Shaping a minibinder against a fungal DUF7704 protein

Our target is a DUF7704 domain-containing protein from the Sordariomycetes, possibly just one domain of it. The site is a largely helical surface, rich in leucines and aromatic rings and dotted with arginines.

The target sequence: MAPAHLTFRLPLAYRLFFLFLEPISALVGAFYTHFRQQRYLELLDTATAPAQVPRGTAVAMSQLANMYFFFAINEALVLRSTRDLRVWRSVLLVLLIADFGHLYSMKELGPAIYYNVTGWNAGDIGNVPWVYAGATLRMCFLAGVGL

Our starting binder, 94 residues long: SKEEKKEEQEEFLEKLLSLSDEAVDVAVDGLLSGDIDGALDRLESLLDEAMAAVDKAAAENPDDPFFGSFASLMKHWGPPLSEAIDVIRERRRQ

Backbone model:
Amino acid sequence: MAPAHLTFRLPLAYRLFFLFLEPISALVGAFYTHFRQQRYLELLDTATAPAQVPRGTAVAMSQLANMYFFFAINEALVLRSTRDLRVWRSVLLVLLIADFGHLYSMKELGPAIYYNVTGWNAGDIGNVPWVYAGATLRMCFLAGVGL
Amino acid sequence: SKEEKKEEQEEFLEKLLSLSDEAVDVAVDGLLSGDIDGALDRLESLLDEAMAAVDKAAAENPDDPFFGSFASLMKHWGPPLSEAIDVIRERRRQ
């Protein structure tokens, strides 16, 4: 476990989001993409959600769930275990690249998904503005804001 | 005061991180000992404790939007996590 005094030295926003909130959100993502696949697809695109998740889709979604789980444990455990900002920068840079890849994948839902704030459902909140918040905090950290 | 607000926010973060550190220990110990049901019970208790701490902090600091905003975020992320624990329990009974 990371010593408590290491978490005190960074600004609160970085510690709270990267060490607590984001790992939780990733675990929730892993739960839905593996155990609630039908619901996940309904939240993602209601109009095309199938009545039954096809087998190939289920396997691909479980692989996505594995990557969400990996993301959650890697972020929470690695960042808690070190005071070395080079490690923090490396982890956060990798995740920032993943943020852009994630957001790019959302283009298949049409451009409105990125800004239709009144139409976002609970799944959209996790996939879009939540990712905006994470990417923003990662860019701030990498730029040295508050360090 | 501003120092008092910062101190309250830091205490809140340390409480949450402490609960999550214990959650990791409970999960690892459950896997190694084979007491998965005991681990799930404790994880649920820790989640309840975390949610109670969030609600308490928001109630005690109504003029600090940090705590209210955080409570709103946990209303979004907390219930699915509780559901995940329940699903794992049900799968073990089958």
């Amino acid at each position: 476990m990371a010593p408590a005094h290491l978490t005190f030295r960074l600004p609160l926003a970085y510690r709270l989001f990267f060490l607590f909130l984001e790992p939780i959100s990733a675990l929730v993502g892993a739960f839905y993409t593996h155990f609630r696949q039908q619901r996940y697809l309904e939240l993602l695109d209601t109009a095309t959600a199938p009545a039954q998740v096809p087998r190939g889709t289920a396997v691909a979604m479980s692989q996505l769930a594995n990557m969400y789980f990996f993301f959650a444990i890697n972020e929470a455990l690695v960042l808690r275990s070190t005071r070395d900002l080079r490690v923090w920068r490396s982890v956060l840079l990798v995740l920032l690249i993943a943020d852009f890849g994630h957001l790019y994948s959302m283009k298949e839902l049409g451009p409105a998904i990125y800004y239709n704030v009144t139409g976002w459902n609970a799944g959209d909140i996790g996939n879009v503005p939540w990712v905006y918040a994470g990417a923003t905090l990662r860019m701030c950290f990498l730029a040295g804001v508050g360090l | 005061s501003k120092e008092e607000k910062k101190e309250e926010q830091e205490e809140f973060l340390e409480k949450l991180l402490s609960l999550s550190d214990e959650a990791v220990d409970v999960a690892v110990d459950g896997l190694l000992s084979g007491d998965i049901d005991g681990a799930l019970d404790r994880l649920e208790s820790l989640l309840d404790e975390a949610m109670a701490a969030v609600d308490k902090a928001a109630a005690e600091n109504p003029d600090d939007p940090f705590f209210g905003s955080f409570a709103s975020l946990m209303k979004h992320w907390g219930p699915p996590l509780s559901e995940a624990i329940d699903v794992i329990r049900e799968r073990r009974r089958q």

Every structure and outcome here comes from computation, not measurement. The binder meets the target through its first and third helices. Substitutions always refer to the binder, and we compare each variant with the running best, initially the starting design.

1. Glu83Asp, in the third helix, is predicted to be deleterious. Glutamate rests on target Phe31 and forms a salt bridge with target Arg36. Aspartate keeps the ring contact but loses the bridge, probably because it is a carbon too short.

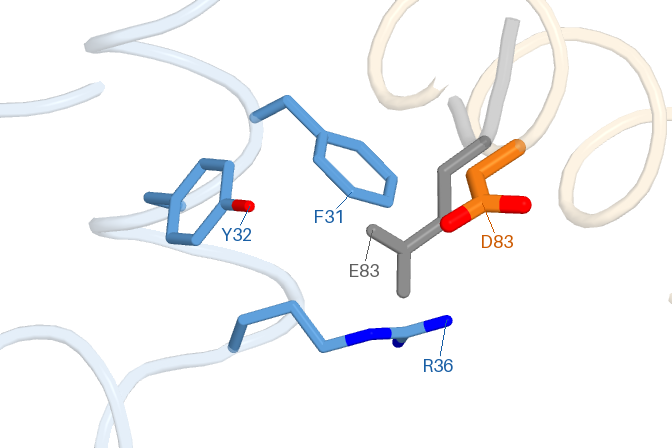
Glu83Asp with target Phe31, Tyr32 and Arg36; in the close-ups, the old side chain is gray, the new one orange and the target blue. Here and below, any dashes link polar atoms that lie close in one sampled model; some don't hold up in repeat predictions, and the text doesn't count them.

2. Leu13Arg, in the first helix, is predicted to be neutral. Leucine lies against target Leu12, Arg15 and Leu16. Arginine keeps both leucine contacts, presumably through its hydrocarbon stem, while binder Glu10 loses its salt bridge to target Arg15 at no apparent net cost.

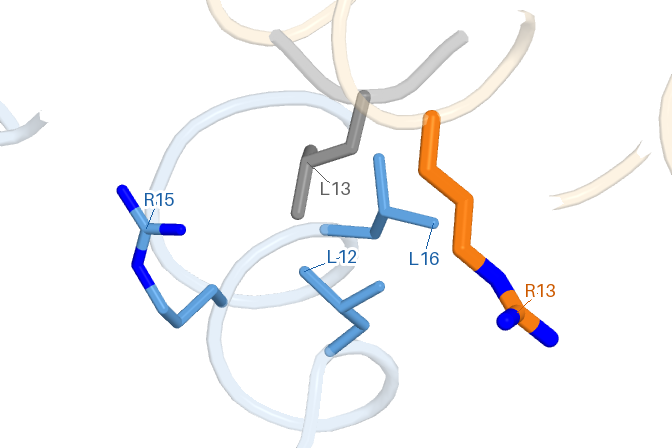
Leu13Arg with target Leu12, Arg15 and Leu16.

3. Leu13Trp also leaves predicted binding about the same. Tryptophan holds the same two target leucines and likewise gives up target Arg15. Quite different side chains seem able to cover this patch.

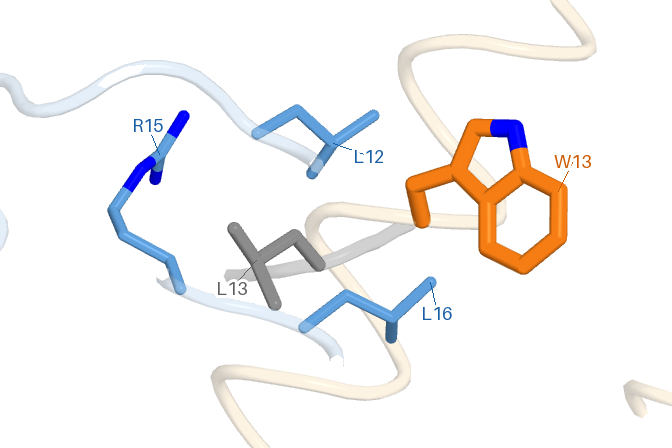
Leu13Trp with target Leu12, Arg15 and Leu16.

4. Leu17Val, a turn further along, is predicted to diminish binding sharply. The side chain trades target Leu19 for target Leu16, and binder Glu10 and Leu13 both lose target Arg15. Valine is shorter and less suited to helices, which may matter here, but the contacts alone don't explain so large a drop.

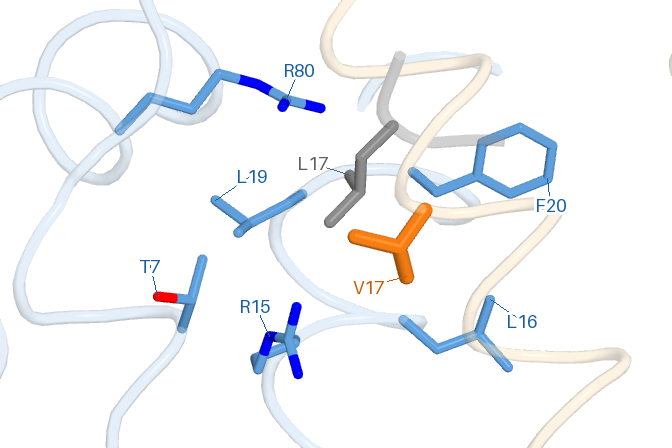
Leu17Val with target Arg15, Leu16, Leu19 and Phe20.

5. Ala50Val, in the second helix, is predicted to boost binding. Alanine has no consistent contact with the target, whereas valine just reaches target Phe20. Binder Trp77 also picks up target Leu21, and contacts around target Arg15 rearrange. The added nonpolar bulk may help seat the helices around Phe20, though the direct touch is faint. We carry Val50 forward.

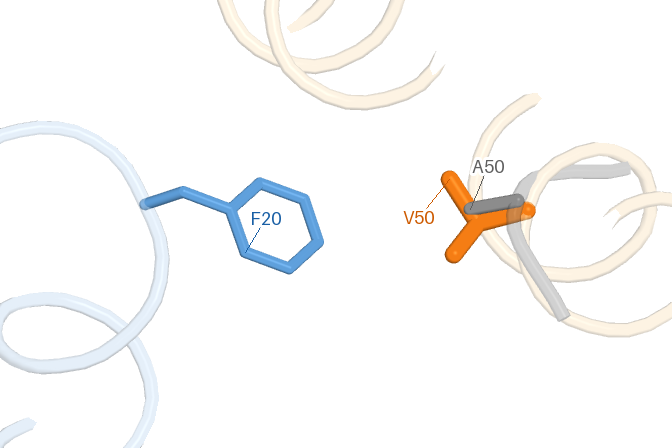
Ala50Val with target Phe20.

6. For Glu10Asp, in the first helix, the prediction is neutral. In the running best, this glutamate touches target Leu12 and has no salt bridge to lose. The shorter acid makes the same contact.

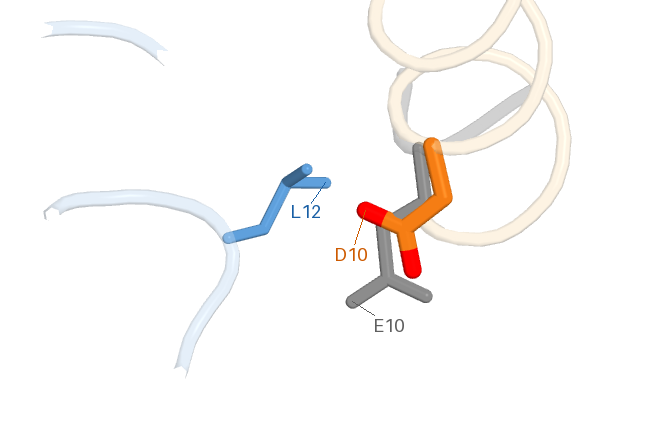
Glu10Asp with target Leu12.

7. Phe70Ile and Glu83Tyr, both in the third helix, are together predicted to be beneficial. Isoleucine keeps target Leu16 but lets go of the target's Phe20 and Leu21. Tyrosine keeps target Phe31 and replaces the salt bridge with packing against target Arg36, a plausible fit for a ring between an aromatic and a flat cation. In the first helix, binder Glu10 regains its bridge to target Arg15, and binder Leu17 returns to target Leu19. We cannot divide the credit, and both substitutions join the running best.

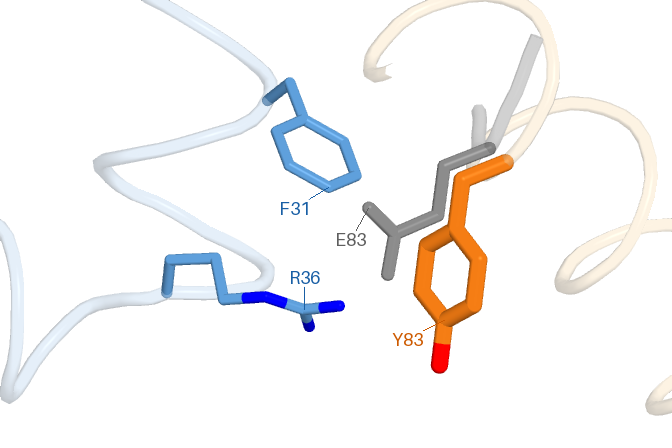
Glu83Tyr with target Phe31 and Arg36.

8. Leu81Arg, in the third helix, is predicted to be strongly deleterious. Leucine sits against target Leu27 and Val28, while arginine finds no lasting contact. This greasy patch probably has no way to accommodate a long, charged side chain.

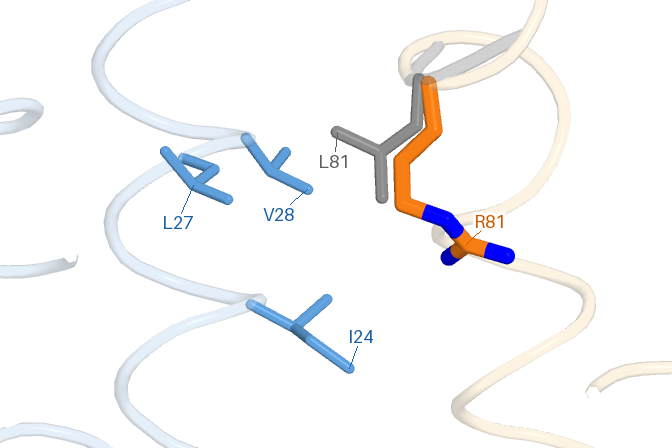
Leu81Arg with target Ile24, Leu27 and Val28.

9. With Gln9Val and Leu16Arg, both in the first helix, predicted binding falls steeply. Before, binder Gln9 grazes target Leu12 and binder Leu16 rests on target Phe20. Afterward, the binder cannot be placed reliably at all. A charge at that nonpolar contact is a plausible cause, but the pair doesn't isolate it.

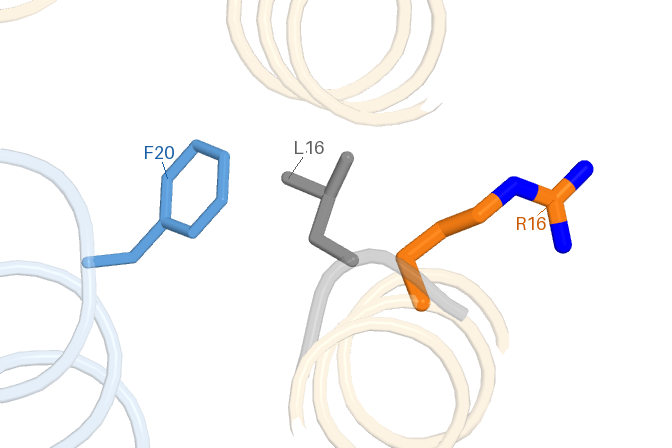
Leu16Arg with target Phe20.

10. Gln9Phe is predicted to diminish binding greatly. The glutamine's light touch on target Leu12 disappears, and the ring finds no stable partner. Binder Phe66 also loses that leucine, and binder Glu10 its salt bridge. Since Leu13Arg shed those last two contacts harmlessly, the size of this loss remains unexplained.

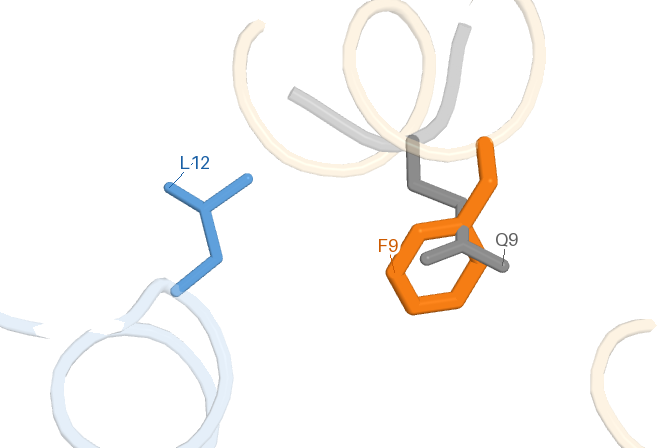
Gln9Phe with target Leu12.

11. Gln9Lys comes out neutral in the prediction. Lysine brushes target Leu12 just as glutamine does, although binder Ala84 slips off target Phe31. A flexible, polar side chain seems to suit this edge of the interface.

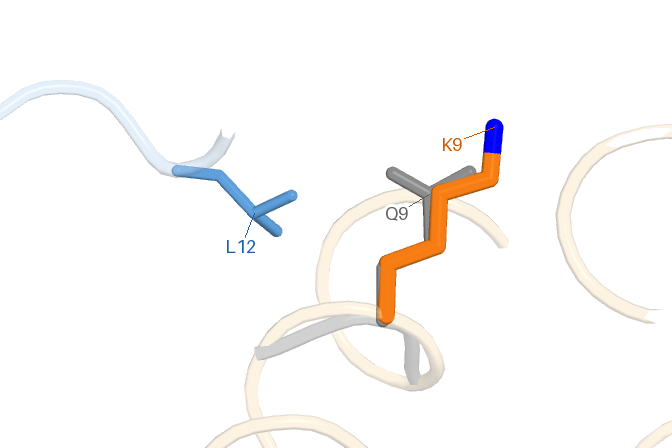
Gln9Lys with target Leu12.

12. Ser20Arg, in the first helix, combined with the reversion Val50Ala, is predicted to be neutral. Serine touches target Phe20 and hydrogen-bonds to target Arg80. Arginine keeps Phe20 and bonds to the backbone of target Ala76, but brings its positive charge close to Arg80. Alanine at binder position 50 still skims target Phe20. Gains and losses may cancel, and we keep Ser20 and Val50.

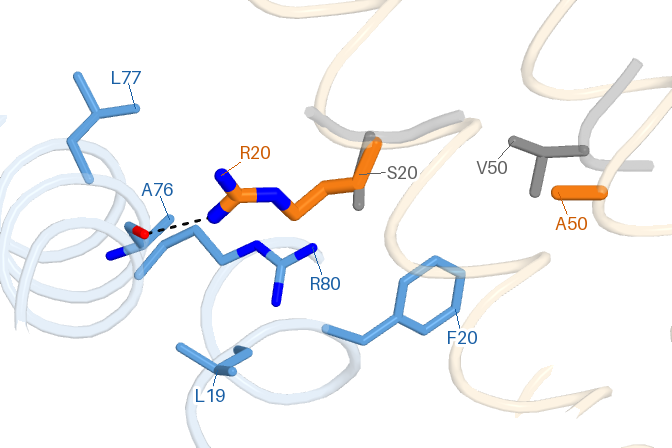
Ser20Arg and Val50Ala with target Phe20, Ala76 and Arg80.

13. Leu73Ala, in the third helix, is predicted to be beneficial. Small as it is, alanine retains the leucine's contacts with target Leu21 and Trp130. Binder Val50 now settles against target Phe20, binder Met74 shifts from that ring to target Leu21, and binder Gln9 sits more firmly on target Leu12. Removing bulk may let the surfaces nest more closely. Ala73 enters the running best.

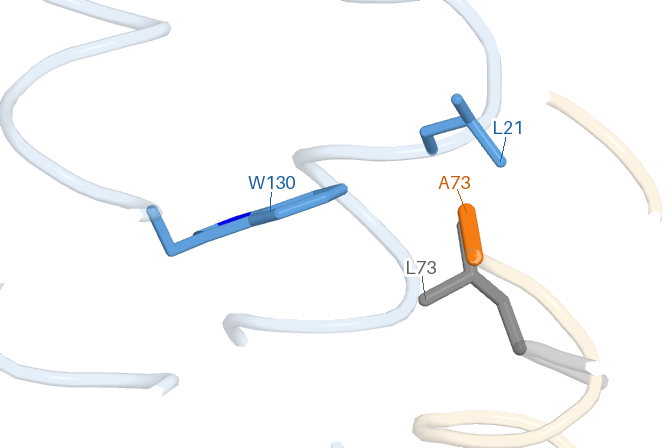
Leu73Ala with target Leu21 and Trp130.

14. Leu81Ala makes no appreciable difference to predicted binding. Leucine now lies against target Ile24 and Val28, and alanine only just reaches them. So the earlier trouble with arginine probably reflects its charge or length more than the missing leucine.

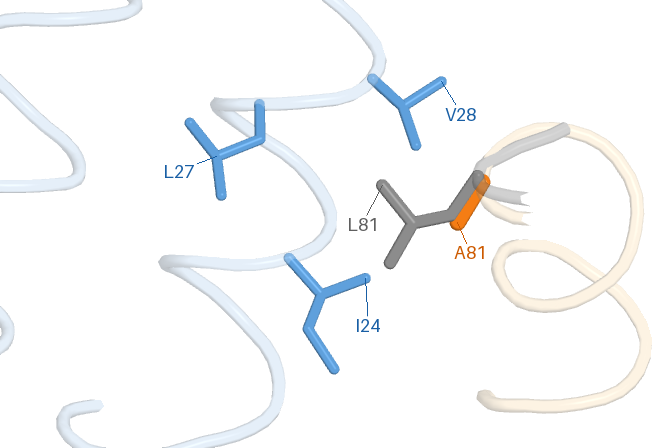
Leu81Ala with target Ile24, Leu27 and Val28.

15. Glu14Gln, in the first helix, is predicted to be neutral. The salt bridge with target Arg15 dwindles to a slight touch. That bridge appears dispensable, perhaps because binder Glu10 still pairs with the same arginine.

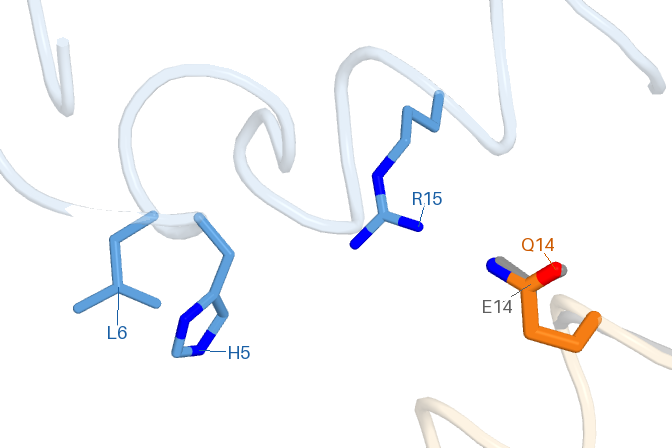
Glu14Gln with target His5, Leu6 and Arg15.

16. Leu17Phe with Met74Phe is predicted to be highly deleterious. Binder Phe17 keeps target Leu19 and adds the target's Arg15 and Arg80. Binder Phe74 keeps target Leu21 and Ile24 and adds target Phe20. Meanwhile, binder Glu14 loses its salt bridge, which the previous variant could spare. The rings may crowd the interface despite touching more of it, but we cannot single out either one.

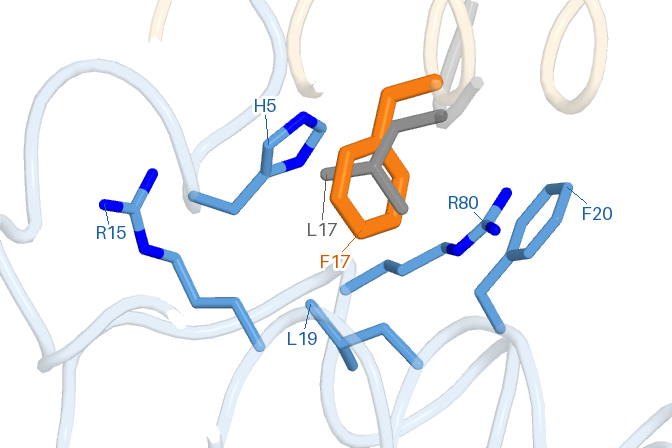
Leu17Phe with target Arg15, Leu19, Phe20 and Arg80.

17. Leu16Lys and Leu17Gln together are predicted to diminish binding severely. These first-helix leucines cover target Phe20 and Leu19, respectively, and without them no dependable binding arrangement emerges. Polar groups are probably poor partners for this nonpolar stretch, though either substitution, or both, could be responsible.

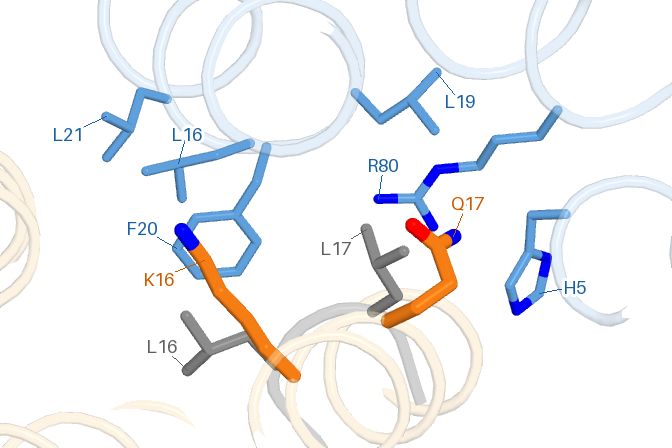
Leu16Lys and Leu17Gln, laid onto the earlier design's pose, with target Leu16, Leu19, Phe20 and Leu21.

18. Ser20Glu has a neutral predicted effect. Glutamate keeps target Phe20 and turns the hydrogen bond with target Arg80 into a salt bridge, while the backbone of binder Leu17 also bonds to that arginine. Binder Asp21 already pairs with it, so a second acid may add little.

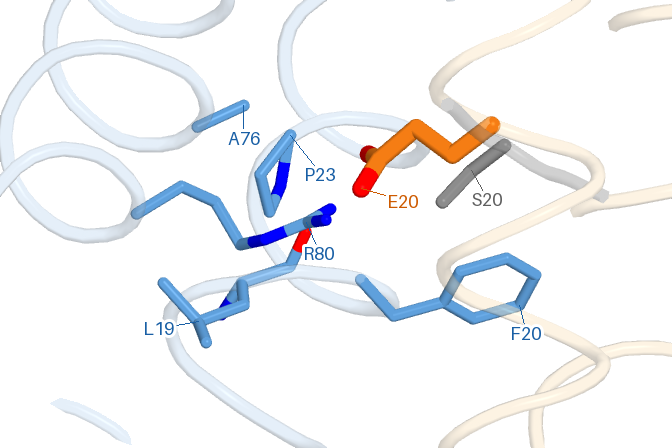
Ser20Glu with target Leu19, Phe20 and Arg80.

The overall best is variant 13, carrying Ala50Val, Phe70Ile, Leu73Ala and Glu83Tyr. It is predicted to bind far better than the starting design, and its interface is modelled with confidence.

Its sequence: SKEEKKEEQEEFLEKLLSLSDEAVDVAVDGLLSGDIDGALDRLESLLDEVMAAVDKAAAENPDDPFFGSIASAMKHWGPPLSYAIDVIRERRRQ

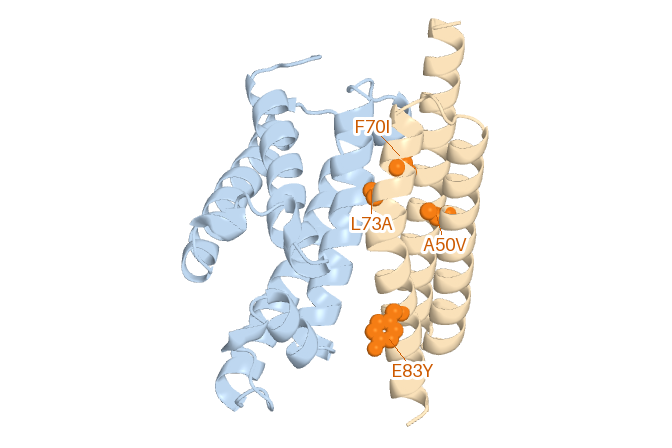
The final complex, with the target pale blue, the binder pale orange and side chains that differ from the start as orange spheres.

So what does this target want? The predictions favor a nonpolar center with carefully sized side chains. Binder Leu16 and Leu17 cover target Phe20 and Leu19, with binder Val50 also meeting Phe20. A small residue at binder position 73 suits target Leu21 and Trp130, and either leucine or alanine at 81 suits target Ile24 and Val28. Binder Trp77, never varied, spans target Ser25, Val28, Gly126 and Trp130.

Toward the edge, they favor a binder residue at 83 long enough to reach target Arg36. In the final model, tyrosine hydrogen-bonds to it and lies against target Phe31 and Tyr32, though its predicted benefit is seen only alongside binder Ile70. Binder acids pair with target Arg15 and Arg80, yet removing a bridge to the first or adding one to the second changes little. Binder positions 10, 13, 14 and 20 tolerate the alternatives tried, and position 9 accepts glutamine or lysine.

The predictions argue against phenylalanine at binder position 9, valine at 17, arginine at 81 and aspartate at 83. On the evidence of paired substitutions only, they also discourage a positive charge at 16, glutamine at 17, and aromatic rings at 17 and 74 together.